# Varying a minibinder against a YbjN domain-containing protein

Our target is a YbjN domain-containing protein from Gammaproteobacteria, or possibly one domain of it. The site consists mostly of beta strands and their surrounding loops, with a glutamate contributed by a helix.

The target sequence: METFSEIAEFAREHFNAVHDEKFVLGLEIPTGREGRHQSVFLAEVKDDNDRRYLHLETTLGPLGQHDPLKVLRINLMLRVGYLAVGDLESVPFLKLCQNIDYRYLGQELLLETVRQLAEMGDEMEQTLTHGGDWF

The starting minibinder, of 83 residues: GEEREVVVFREEIISKLGEPLTVTATAKITRLGDRYRVAVDLIVIGEEKTPVKYVTAIVSEEELREYLEQARRLAEAIAEALK

A model of the two together, with the target as the first chain:
């Protein structure tokens, strides 16, 4: 797939779009038991050489009292994705993210990655929140 | 099945930057025989509408209250973090 429009068109054929804008697509992704879904957002990003990447992310919640050192240690153990902090109104939110270079982005890799992030995100919410299991 | 929409959480706040925000969690509940499909849409509304999280589950009638309470608690935690 060579454009965000092509990526978005393919994704909408496989998943429900819960947010659909020209440059951002939010998808409803199955995470386990029948009927459970999590959102994964897709967007295009570029590096300093105009190389294009598909950015995928799911929000885990406010960073709150989570220990950033623990988050960094978890990152070392991940096979796919990375934990990051993104701001909403200057408040840090914890996100699970992945970037895929368009040159290597195929249909199967896209589908596998969105499913992995949704499943990992659901699992990590339980691990990182402990007594605050929201879902 | 019958579908209804419930506002699970709504709070108007002033952010740390002094901006008025509204934090909402809305649930769409569809009856599927003796169970329910619940879709929760969590949004922060300022000058722009920012979707934060969208989750769904199929739950029993007994589980429905707990699921909605979990959605409320998440939205409340987000509102508290943004203040």
């Amino acid at each position: 797939m060579e454009t965000f429009s092509e990526i978005a068109e393919f994704a909408r054929e496989h998943f429900n779009a819960v947010h659909d804008e020209k440059f951002v697509l939010g998808l409803e992704i199955p995470t386990g038991r029948e009927g459970r879904h999590q959102s994964v957002f897709l967007a295009e990003v570029k590096d300093d050489n105009d190389r294009r990447y598909l950015h995928l992310e799911t929000t885990l919640g406010p960073l709150g009292q989570h220990d950033p050192l623990k988050v960094l240690r978890i990152n070392l153990m991940l096979r796919v994705g990375y934990l990051a902090v993104g701001d909403l109104e200057s408040v840090p939110f914890l996100k699970l993210c992945q970037n895929i270079d368009y040159r290597y982005l195929g249909q199967e890799l896209l589908l596998e990655t969105v499913r992995q992030l949704a499943e990992m995100g659901d699992e990590m919410e339980q691990t990182l929140t402990h007594g605050g299991d929201w879902f | 099945g019958e579908e209804r929409e419930v506002v699970v959480f709504r709070e108007e706040i002033i952010s740390k930057l002094g901006e008025p925000l509204t934090v909402t969690a809305t649930a769409k509940i569809t009856r599927l025989g003796d169970r329910y499909r619940v879709a929760v849409d969590l949004i922060v509304i300022g000058e722009e509408k920012t979707p934060v999280k969208y989750v769904t589950a199929i739950v029993s009638e007994e589980e429905l209250r707990e699921y909605l309470e979990q959605a409320r608690r998440l939205a409340e935690a987000i509102a508290e973090a943004l203040k």

Structures and outcomes alike are computational: every verdict comes from a predicted interface, and none from an assay.

Let's get our bearings. The binder's fourth strand pairs with the target's backbone at H37 and S39. The binder's helix lies against target P62, F93, W134 and F135, while the turn between its first two strands meets the target loop around E89. We build each design on the best so far, which we call the reference, and judge it against that.

## V55D

We begin in the fourth strand with V55D, which is predicted to be neutral, so the start remains our reference. Binder V55 rests against target F135. An aspartate would seem a poor partner for that ring, but this design cannot be placed reliably, so contacts cannot explain the tie.

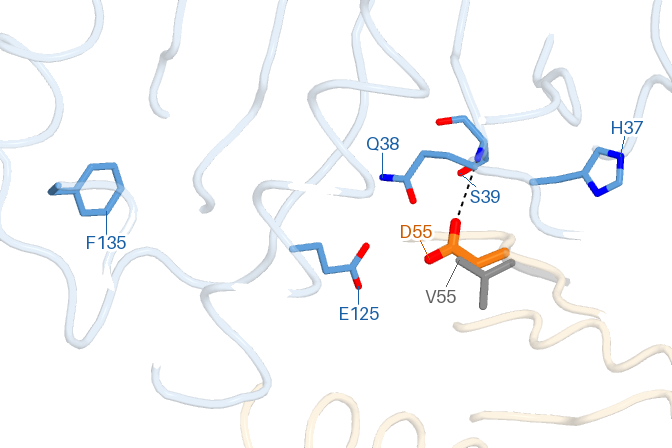
V55D near target H37, Q38, S39, E125 and F135, with the old side chain in gray, the new one in orange and target residues in blue. Throughout, dashed lines are the polar contacts of just the one model drawn; some don't hold up in repeat predictions, and the text doesn't count them.

## V52L

On the same strand, V52L is predicted to stabilize the complex greatly, and becomes the reference. The valine only grazes target T59 and L88, whereas leucine, one carbon longer, settles against L88. That extra hydrophobic reach probably fills a gap. Elsewhere, binder S15 and E19 pick up contacts with target E89, including a hydrogen bond from the serine.

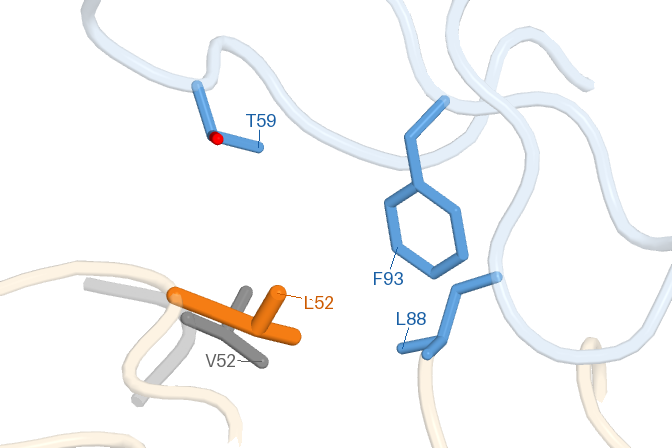
V52L beside target T59, L88 and F93.

## K53W

Next door, K53W is predicted to destabilize the complex severely, so we keep the lysine. It hydrogen-bonds to target Q38 and the backbone of T59, and forms a salt bridge with E125. The tryptophan design has no trustworthy pose; presumably a bulky, uncharged ring cannot serve those polar partners.

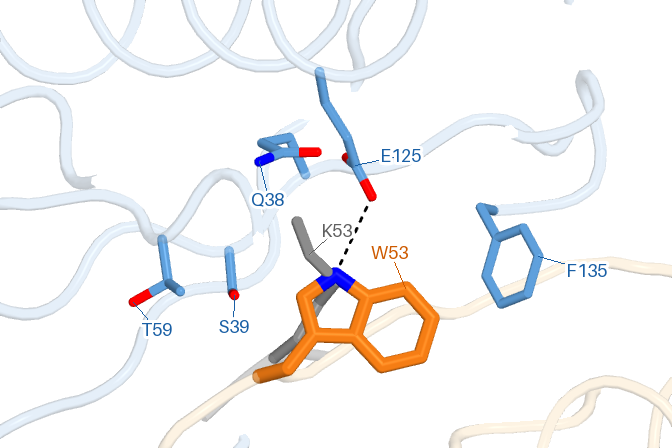
K53W among target Q38, T59, E125 and F135.

## L17K and K53R

With L17K and K53R together, predicted binding is weaker, and neither is kept. In the binder's loop, K17 touches target E89 and S90 just as leucine does. Binder R53 retains the salt bridge to target E125 but loses the hydrogen bonds to Q38 and T59. Target E89 also loses its hydrogen bond from binder S15 and its contact with E19. Charge alone may not suffice at position 53, though we cannot separate the two mutations.

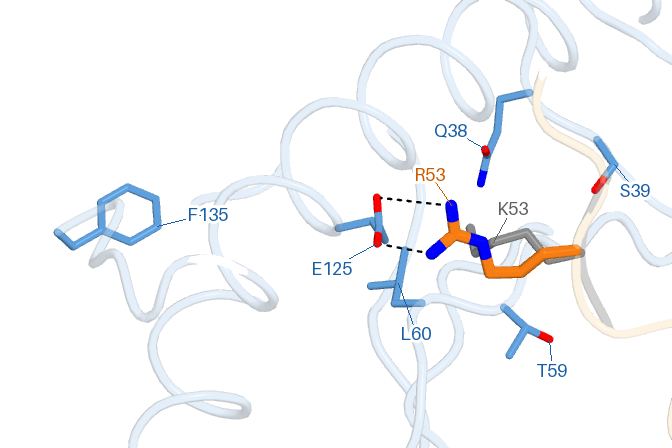
K53R with target Q38, T59 and E125.

## L52A and Y67E

Combine L52A with Y67E, and the modelled interface deteriorates sharply; the reference stands. There, binder L52 meets target L88, and Y67, on the binder's helix, meets target F135. The new design's placement is uncertain. Shortening one side chain and charging the other plausibly costs hydrophobic packing, but either could be responsible.

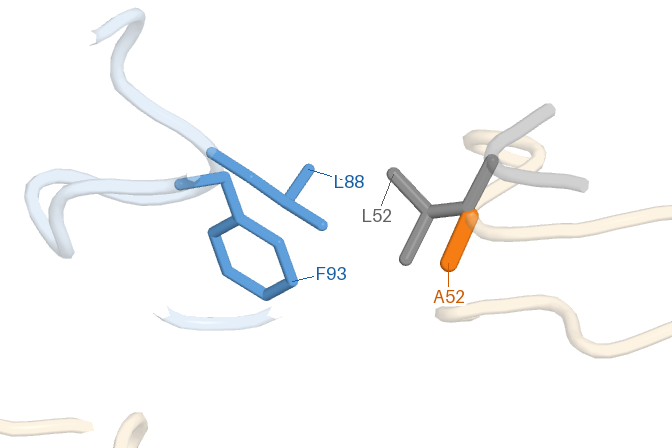
L52A next to target L88 and F93.

## R37K and T56N

The design carrying R37K and T56N is predicted to bind more weakly, and we set it aside. On the binder's third strand, R37 forms a salt bridge with target E28, while the shorter lysine finds no lasting partner. Binder N56 preserves hydrogen bonds to target E28 and H37 and the strand pairing, but drops threonine's additional bond to the H37 backbone. The missing salt bridge is a reasonable suspect, though untested alone.

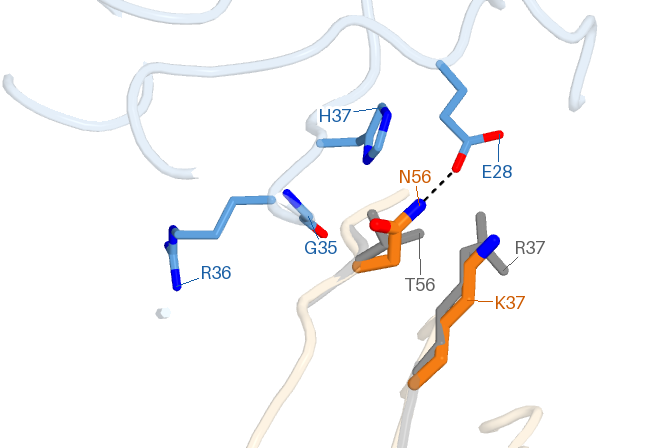
T56N and R37K around target E28, G35, R36 and H37.

## I58Q

Farther along the fourth strand, I58Q is predicted to make little difference, and isoleucine stays. Both side chains lie against target G35, suggesting that this contact needn't be hydrophobic. Some hydrogen bonds from binder K53 and T56 to target Q38 and H37 disappear, with no evident cost.

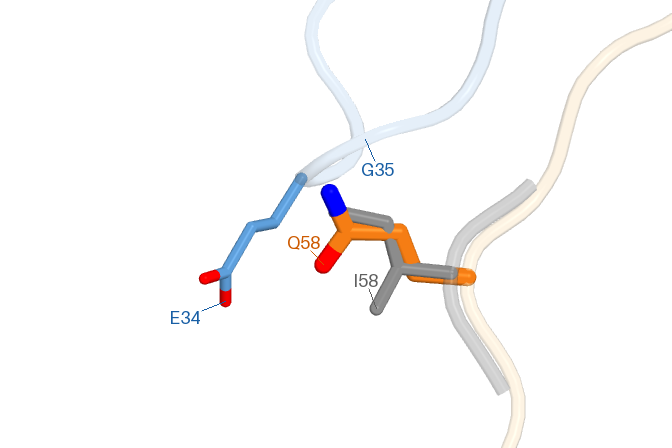
I58Q alongside target E34 and G35.

## L21F

In the second strand, L21F is predicted to be deleterious, so we leave it behind. Either residue touches target E89, but with phenylalanine, binder K16, L17 and E19 lose contacts with target V91, S90 and E89, respectively. Perhaps the rigid ring nudges the binder's turn away from the target loop.

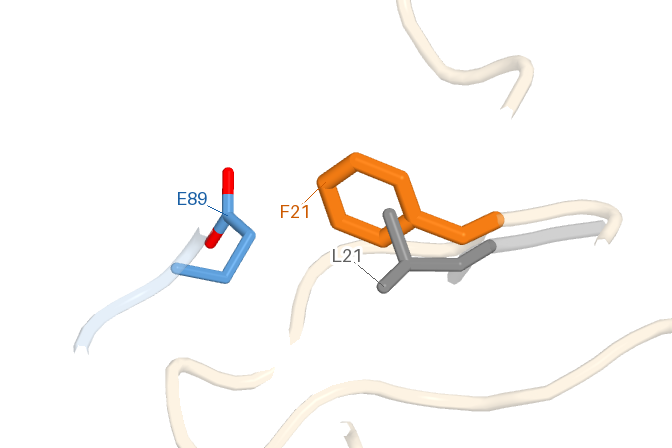
L21F and target E89.

## T56S

Back on the fourth strand we try T56S, and the modelled interface improves greatly, giving us a new reference. Serine keeps the hydrogen bonds to target E28 and H37 and the strand pairing, though not threonine's additional bond to the H37 backbone. Meanwhile, the backbone of binder L52 gains a hydrogen bond to target T59. One reading is that removing a methyl group, while retaining the hydroxyl, lets the strand seat better.

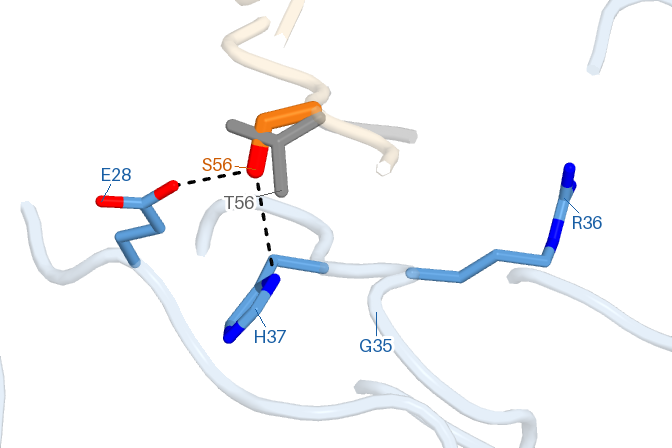
T56S near target E28, G35, R36 and H37.

## I78W and A81Y

On the helix, I78W and A81Y together are predicted to destabilize the complex, and both are dropped. Binder W78 keeps isoleucine's contacts with target P62 and F93, adding T59, L60 and G61. Binder Y81 reaches target G64 as well as P62. Yet the hydrogen bond between binder L52 and target T59 is lost. The larger rings touch more of the target, but may displace the strand in doing so.

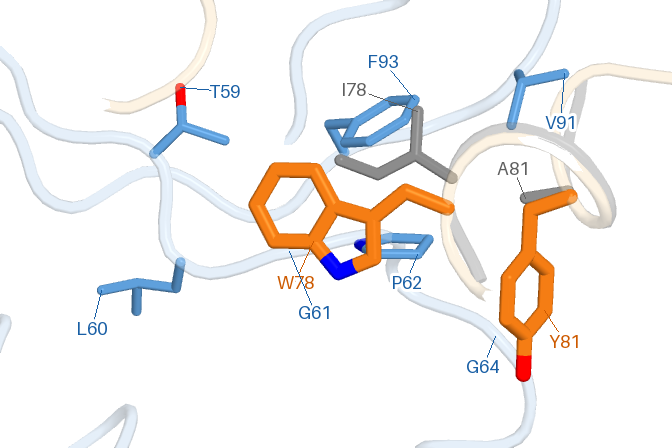
I78W and A81Y with target T59, L60, G61, P62, G64 and F93.

## L74M

Also on the helix, L74M leaves predicted binding about the same, so leucine remains. It lies against target W134 and F135, whereas the flexible methionine makes no consistent contact. Binder L52 again loses its bond to target T59. These losses don't explain an unchanged outcome.

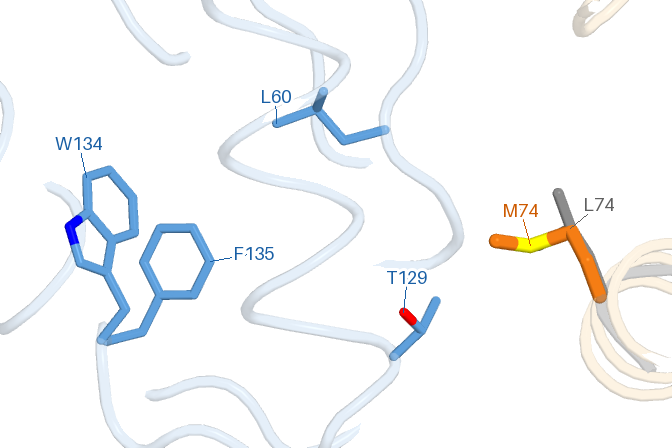
L74M near target L60, T129, W134 and F135.

## A81M

Near the helix's end, A81M is predicted to be strongly deleterious, and we retain alanine. Methionine adds target V91 to the existing contact with P62. However, binder K16 loses target V91, binder L82 loses target F93, and binder K53 loses its hydrogen bond to target Q38. Crowding is a likely cause, consistent with the earlier design containing A81Y.

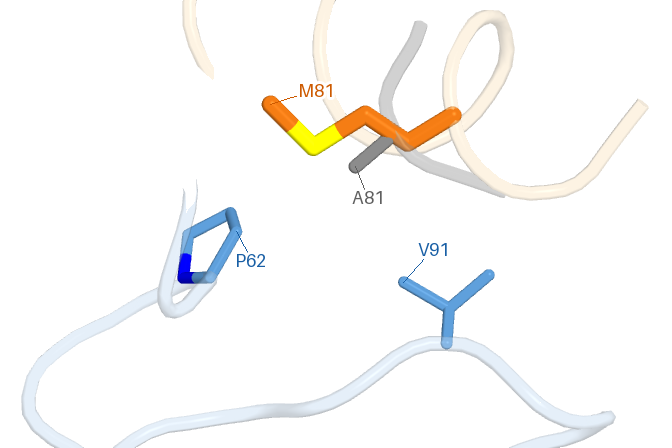
A81M beside target P62 and V91.

## L52K

With L52K, predicted binding is far weaker, and the reference is unchanged. Leucine now nestles against target L88 and F93, while the lysine design yields no dependable arrangement. We can infer that this greasy patch disfavors a charge. A preference for a sizeable hydrophobic residue also fits the valine and alanine designs.

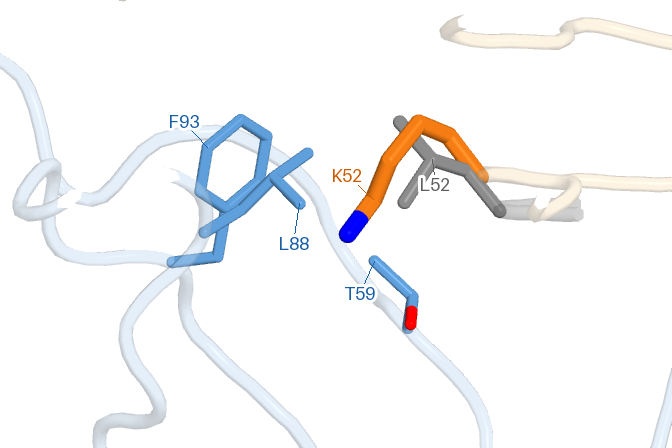
L52K with target T59, L88 and F93.

## S15R

In the first strand, S15R is predicted to be neutral and isn't carried forward. Serine's hydrogen bond to target E89 gives way to a salt bridge. At the same time, binder K16 parts from target V91, and binder L17 from target E89 and S90, so gain and loss may cancel.

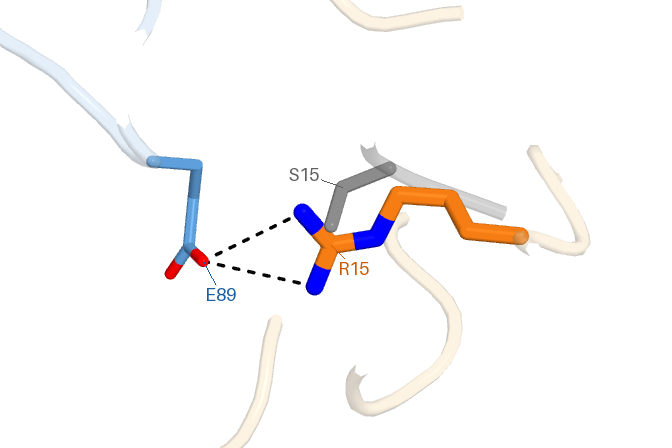
S15R beside target E89, with the old binder overlaid on the new pose.

## Q70K

Returning to the helix, Q70K leaves the modelled interface about as good as before, so we keep glutamine. It touches target W134, and lysine reaches F135 too. Lysine's long aliphatic stem can lie along aromatic rings, but the added contact brings no clear advantage.

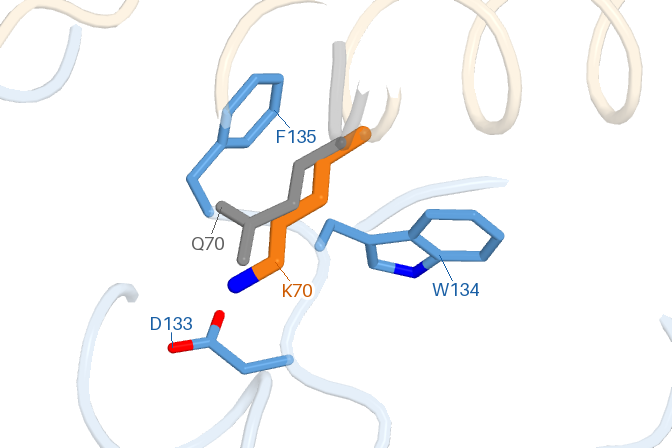
Q70K next to target D133, W134 and F135.

## E19R and L42F

Together, E19R and L42F are predicted to be beneficial, and both enter the reference. On the binder's second strand, E19 sits against the like-charged target E89; arginine turns that encounter into a salt bridge. On the third strand, binder L42 has no regular target partner, while phenylalanine reaches target F135. Binder Q70 now touches that ring as well. Both mutations make chemical sense, and we cannot credit either alone.

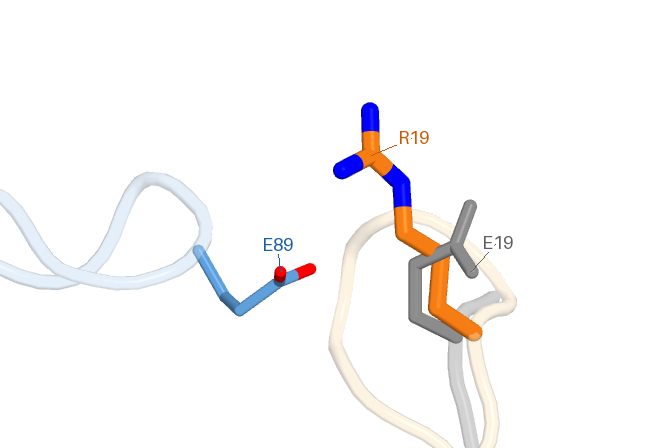
E19R and target E89.

## V52L, T56S, E19R and L42F together

That reference is our best design overall. It carries these four mutations, has a confidently modelled interface, and is predicted to bind far more tightly than the start.

Its sequence: GEEREVVVFREEIISKLGRPLTVTATAKITRLGDRYRVAVDFIVIGEEKTPLKYVSAIVSEEELREYLEQARRLAEAIAEALK

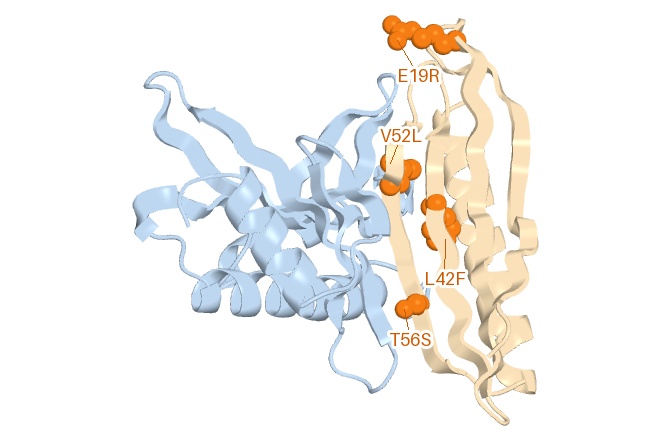
The whole final complex, with the target in pale blue, the binder in pale orange and the side chains that differ from the start as orange spheres.

## What this target wants from a binder

So what do the predictions favor? Above all, they favor a binder strand paired with the target's backbone from G35 to S39. Along it, position 52 does best with leucine against target L88 and F93, position 53 with lysine linking target Q38, T59 and E125, and position 56 with a small hydroxyl side chain beside target E28 and H37.

Around that strand, they favor hydrophobic cover for target F135, supplied here by binder F42, V55, Y67, A71 and L74, and for target P62 and F93, supplied by the helix's end. The best design also sets binder R19 against target E89 and binder R37 against target E28, although our evidence for these arginines, F42 and Y67 comes from paired mutations. Binder positions 15, 58, 70 and 74 tolerate the replacements tried without benefiting; the tie at 55 is harder to interpret.

The predictions argue against a charge at binder position 52, replacing the lysine at 53, and added bulk at 21, 81 and possibly 78. When a larger side chain gains a contact on this target, check what its neighbors lose.